Researcher: The target is a tail assembly chaperone from Methylorubrum, possibly just one domain of it, and the binder is a 66-residue minibinder.

Target: MKLSALKTDTTNTQGRWVGQIPGLGDLRLKVRPAGNADHRRRLDELLRAVPRADRLRGLAPEKQREIEAEAILDAVLFGWDGVEGDGTIGAADQPLPFERETAKALLTDPAYQMLRDAVDWAADAVAVEAQQDRNDDEGNS

Starting design: MSEEEDTPEDKRRKARAIAIAKRMLRRRKAKGTPKEDVLRLMRQFTEDVLRDAREELKRFIDSLYQ

How does the binder sit?

Modeller: All structures and binding effects here are computed estimates that no experiment has tested. The binder's first helix lies along a target helix, with I20 and M24 against target W121, and R23, R27 and R28 forming salt bridges to target aspartates. Its second helix adds L41 and F45.

Researcher: The first mutant changes the binder from I to A at position 20, R to Y at 27, R to Q at 28 and Q to N at 44. I20 touches target W121, D124, A125 and V128, R27 pairs with D124, R28 with D117 and D120, and Q44 grazes M114. Does binding drop?

Modeller: Yes, predicted binding drops sharply, and no reliable pose emerges. Shrinking a hydrophobic side chain while removing positive charges probably costs both packing and electrostatic attraction.

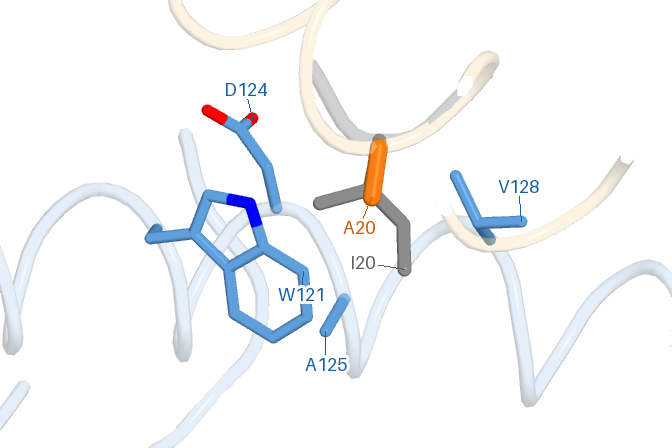
I to A at position 20, overlaid on the earlier pose near target W121 and V128, with old side chains gray, new ones orange and target residues blue. Throughout, dashed lines are the polar contacts of just the one model drawn; some don't hold up in repeat predictions, and the text doesn't count them.

Researcher: Next come R to T at position 23, R to I at 27, R to K at 28 and L to K at 41. R23 and R27 pair with target D124, while R28 and L41 meet D117. What happens to the interaction?

Modeller: It is predicted to loosen, and the placement becomes uncertain. Lysine keeps the charge at 28, but neither threonine nor isoleucine can form a salt bridge to target D124.

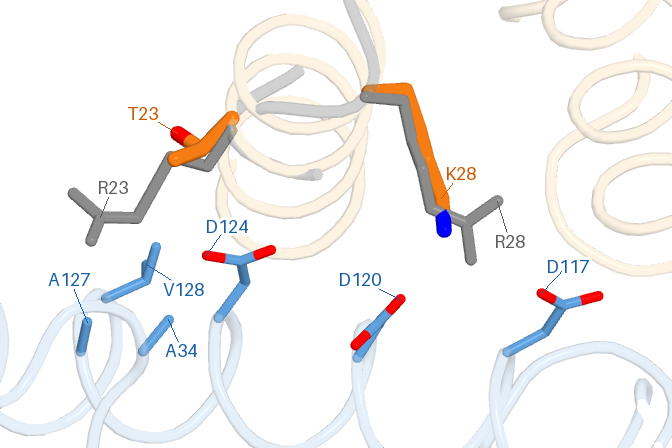
R to T at position 23 and R to K at 28, overlaid on the earlier pose near target D117, D120 and D124.

Researcher: Take R to Y at position 13, I to M at 20, R to E at 28 and F to L at 45. R13 has no steady partner, R28 faces the target's aspartates, and I20 and F45 share target W121. Does this mutant bind more or less avidly?

Modeller: Much less avidly, the prediction suggests, with no dependable pose. Glutamate at 28 would likely repel target D117 and D120, though the other substitutions may contribute.

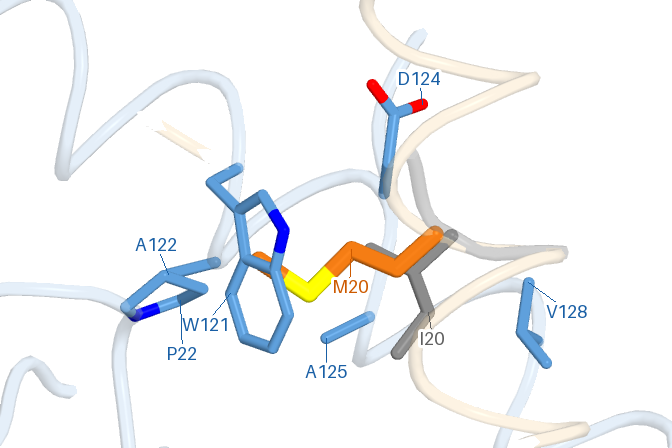
I to M at position 20, overlaid on the earlier pose near target W121 and A125.

Researcher: Consider R to E at position 16, I to L at 20, R to K at 27 and L to A at 41. R16 touches target E129 and Q132, I20 touches W121, R27 D124 and L41 D117. Is this beneficial?

Modeller: No, it is predicted to be highly detrimental, leaving the pose unresolved. Even with conservative changes at 20 and 27, an acid near target E129 and a smaller side chain at 41 could spoil the fit.

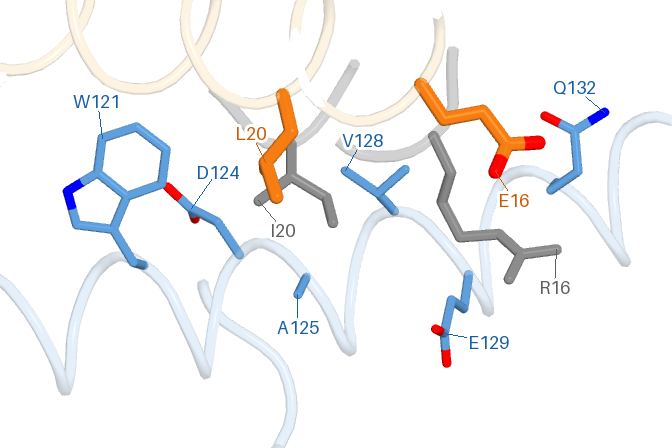
I to L at position 20 and R to E at 16, with target W121, V128 and E129.

Researcher: What about A to M at position 21, R to K at 23, L to A at 41 and F to I at 45? A21 brushes target W121, R23 pairs with D124, L41 meets D117, and F45 covers P22 and W121. Is the binder less sticky?

Modeller: Yes, far less sticky in the model, which finds no convincing arrangement. Charge is preserved, so lost bulk on the second helix or lysine's shorter reach may be responsible.

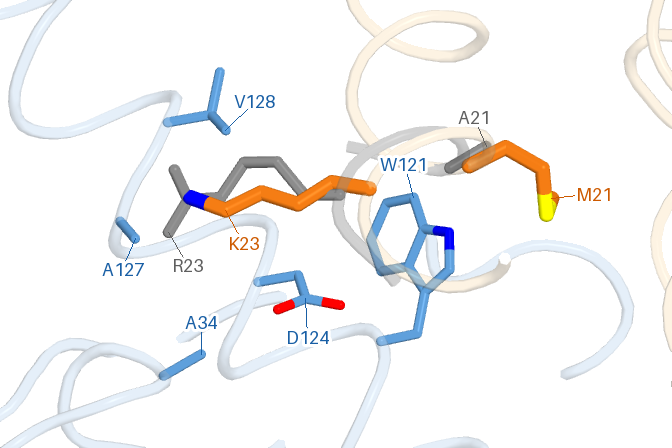
R to K at position 23 and A to M at 21, with target W121 and D124.

Researcher: Now I to V at position 20, beside target W121, plus R to E at 23, 27 and 28, all paired with target aspartates. Does that strengthen or weaken binding?

Modeller: It is predicted to weaken it greatly, with no trustworthy pose. These glutamates would face an already acidic surface, presumably turning attraction into repulsion.

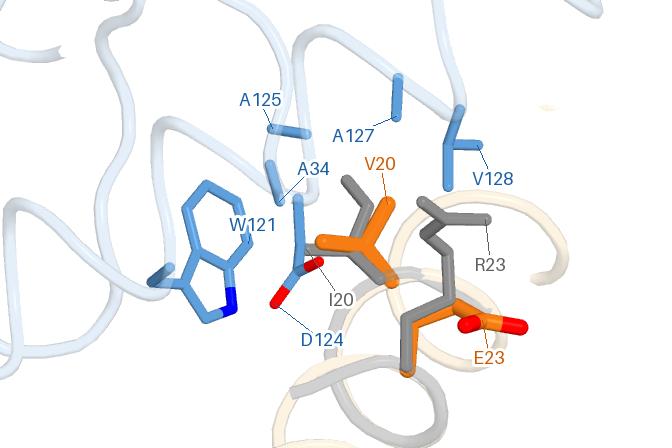
I to V at position 20 and R to E at 23, overlaid on the earlier pose near target W121 and D124.

Researcher: Judge I to R at position 20, R to S at 23, R to F at 28 and F to L at 45. I20 and F45 contact target W121, and both arginines bridge to aspartates. Does binding drop?

Modeller: Yes, steeply by prediction, and the docking is unclear. Charge moves from the target's acids onto a largely hydrophobic patch, probably suiting neither. The starting design remains the best design so far.

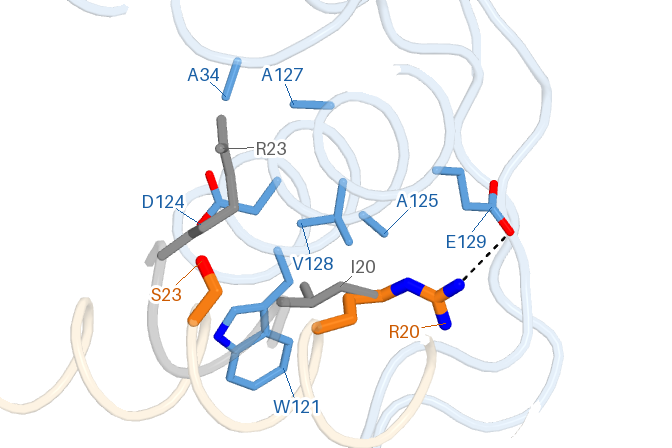
I to R at position 20 and R to S at 23, with target W121, D124 and V128.

Researcher: Next are E to D at position 5, R to K at 12, A to Q at 17 and A to L at 21. Only A21 reaches the target, skimming W121. What does this do to the interaction?

Modeller: It tightens the predicted interaction greatly. Binder Q17 hydrogen-bonds to the backbone of target Q20 and rests against P22 and W121, while L21 still only skims W121. Elsewhere, binder Q44 gains contact with target M114, F45 with D117 and L50 with P22. Glutamine's length and amide plausibly explain the gain, though it is not isolated. All four substitutions carry forward in the best design so far.

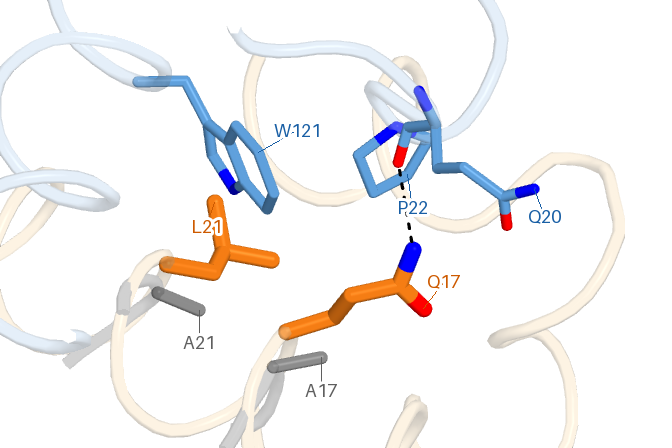
A to Q at position 17 and A to L at 21, with target Q20, P22 and W121.

Researcher: From there, take R to K at position 13, R to Q at 28, L to A at 41 and F to Y at 45. R13 grazes target Q20, and the others all meet D117, with R28 also reaching D120 and F45 reaching P22 and W121. More or less avid?

Modeller: Far less avid, it seems from the model, with no settled pose. Losing charge and packing around target D117 is a likely cause, and tyrosine's hydroxyl may fit poorly.

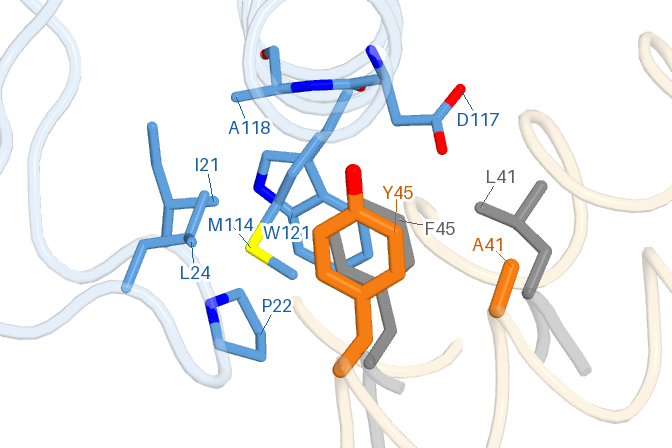
F to Y at position 45 and L to A at 41, with target P22, D117 and W121.

Researcher: Consider R to F at position 16, Q to Y at 17, R to M at 23 and F to Q at 45. R16 pairs with target E129 and R23 with D124, while Q17 and F45 share P22 and W121. Does this help engagement?

Modeller: No, the predicted harm is large, and the binder cannot be placed reliably. The mutant gives up charge pairing, glutamine's amide and an aromatic contact together, so no single cause stands out.

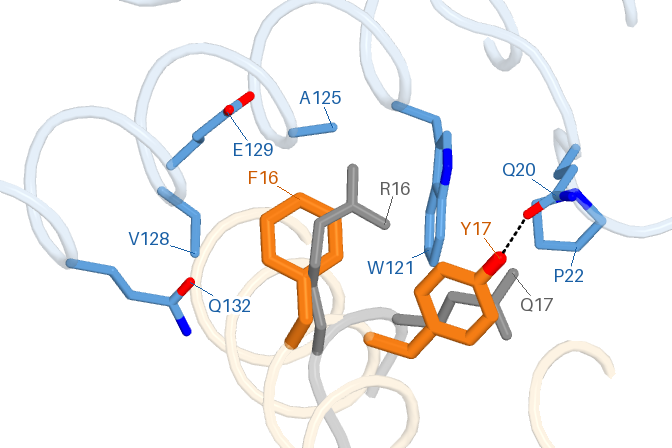
R to F at position 16 and Q to Y at 17, with target Q20, W121 and E129.

Researcher: Then E to A at position 4, A to R at 19, A to E at 30 and E to P at 55. None has a steady target contact. Does the binder become less sticky?

Modeller: No, it is predicted to become stickier. The new residues make no steady contacts either, although binder V49 now rests on target P22. The contacts do not really explain this; a more positive net charge or subtle repositioning might. These substitutions all stay, giving a new best design so far.

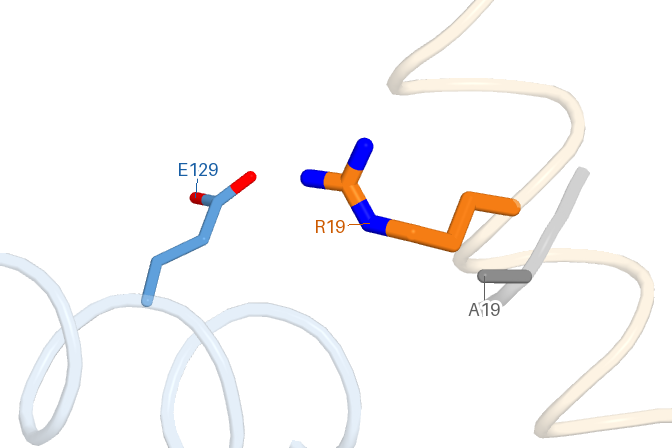
A to R at position 19, with target E129.

Researcher: On that design, take L to Q at position 21, R to N at 23, M to A at 24 and D to N at 48. L21 now lies against target W121, as does M24; R23 pairs with D124, and D48 brushes G23. Stronger or weaker?

Modeller: Much weaker, as predicted binding goes, and the pose is indeterminate. Target W121 probably loses hydrophobic cover while D124 loses a charged partner.

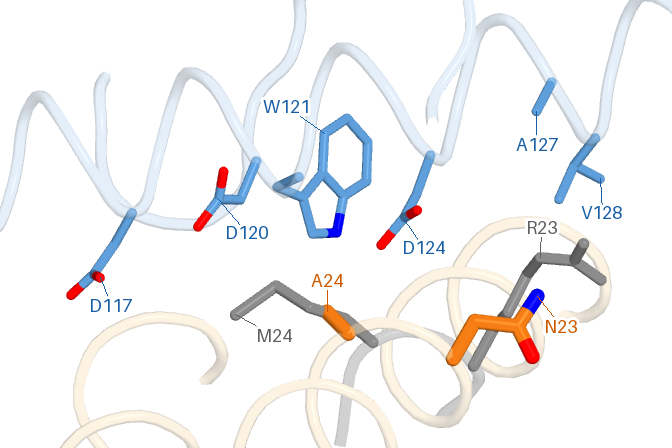
R to N at position 23 and M to A at 24, with target D120, W121 and D124.

Researcher: Judge D to L at position 6, R to E at 13, R to H at 23 and E to A at 30. R13 rests on target Q20, R23 pairs with D124, and the others have no steady contact. Does binding drop?

Modeller: Yes, the predicted drop is large. Binder H23 hydrogen-bonds to target D124 and touches V128, but the salt bridge is gone, and E13 only grazes Q20. Binder M24 gains target D124 and R27 gains A34, while Q17, V49 and L50 lose P22. Mostly neutral histidine seems a poor replacement, though position 13 may share the blame.

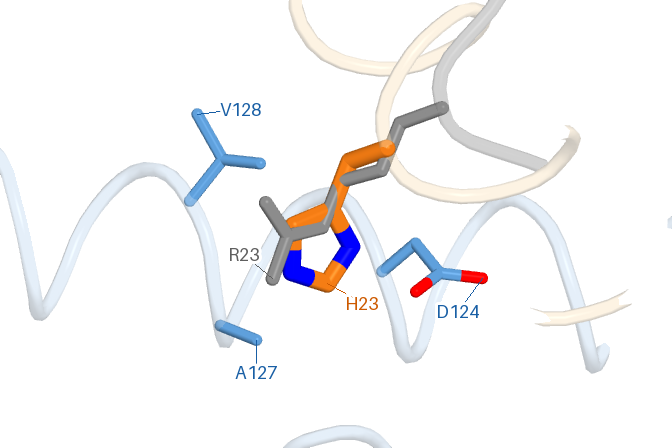
R to H at position 23, with target D124, A127 and V128.

Researcher: Now R to M at position 16, Q to N at 17, L to F at 41 and D to E at 48. R16 pairs with target E129, Q17 bonds to Q20, L41 meets D117 and D48 brushes G23. What happens to the interaction?

Modeller: It loosens in the prediction. Binder M16 touches target V128 instead, and N17 keeps W121 but loses Q20 and P22, probably because asparagine is too short. Binder F41 still meets target D117 and R19 gains a hydrogen bond to Q132, but E48 has no steady partner, F45 loses D117 and L50 loses P22.

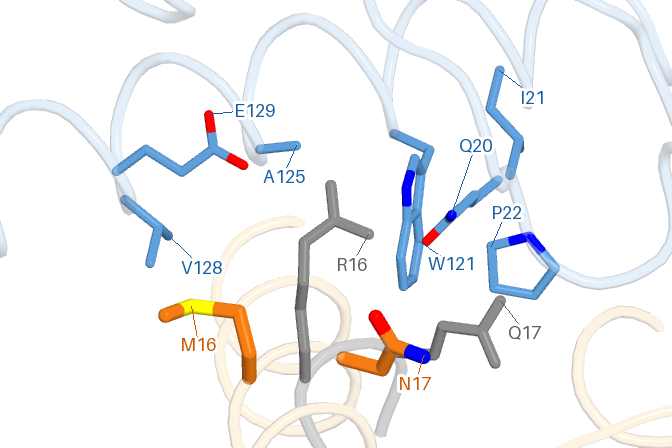
R to M at position 16 and Q to N at 17, with target Q20, W121, V128 and E129.

Researcher: Take R to E at position 13, D to S at 37, R to A at 40 and E to G at 47. Only R13 contacts the target, at Q20. More or less avid?

Modeller: Less avid, the model suggests. Binder E13 leaves target Q20, Q17 loses its backbone hydrogen bond, and Q17 and V49 slip off P22. Both mutants with E13 weaken contact with this target loop, hinting that R13 helps hold it.

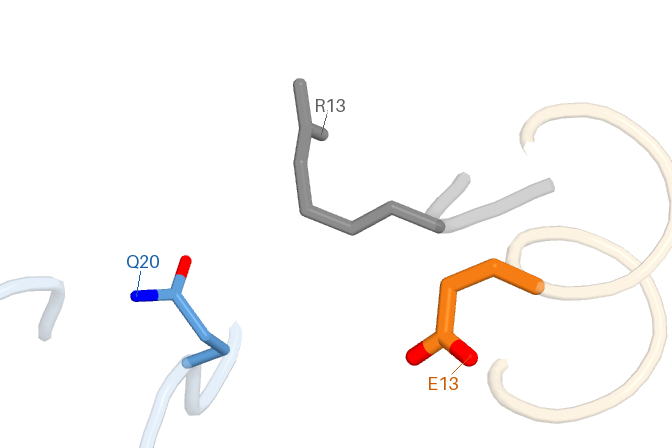
R to E at position 13, with target Q20.

Researcher: Consider I to Y at position 20, R to M at 27, Q to Y at 44 and F to Y at 45. I20 and F45 touch target W121, R27 pairs with D124 and Q44 meets M114. Is that beneficial?

Modeller: No, it is expected to be very detrimental, and no credible pose appears. The tyrosines may crowd the interface, and methionine cannot replace the salt bridge.

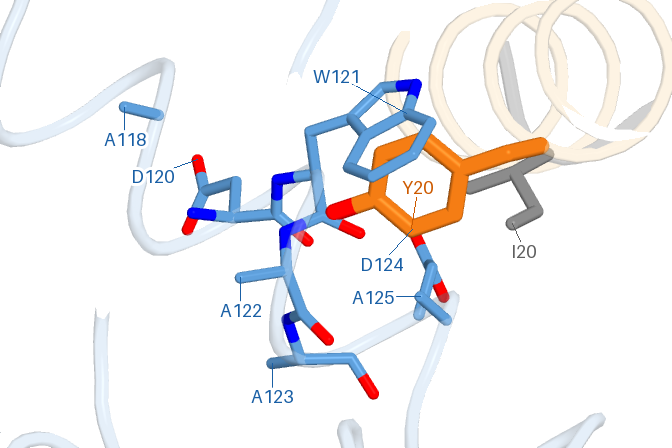
I to Y at position 20, overlaid on the earlier pose near target W121, D124 and A125.

Researcher: Which design is best overall?

Modeller: The eleventh mutant, which also carries the eighth's substitutions. Its predicted binding is far better than the start's, and its interface is modelled with confidence.

Final design: MSEADDTPEDKKRKARQIRILKRMLRRRKEKGTPKEDVLRLMRQFTEDVLRDARPELKRFIDSLYQ

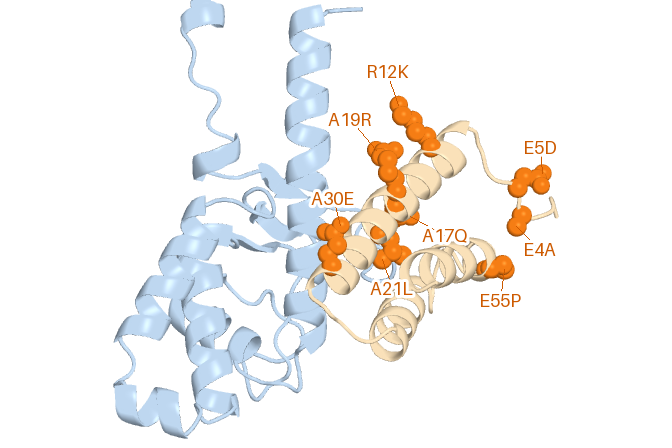
The final complex, with the target pale blue, the binder pale orange and side chains differing from the start as orange spheres.

Researcher: What does this target want from a binder?

Modeller: The predictions favor hydrophobic cover for target W121, from binder I20, L21, M24 and F45, bordered by positive charge: R23 and R27 for target D124, R28 for D117 and D120, and R16 for E129. At the target's loop, they favor glutamine at binder position 17 to reach the Q20 backbone, R13 alongside, and V49 and L50 against P22. Binder L41 and Q44 complete the interface at target D117 and M114.

They disfavor acidic or neutral replacements for those arginines, smaller or more polar side chains around target W121, and extra bulk at binder position 20. Because every mutant combines substitutions, the overall pattern is better supported than any single residue's role.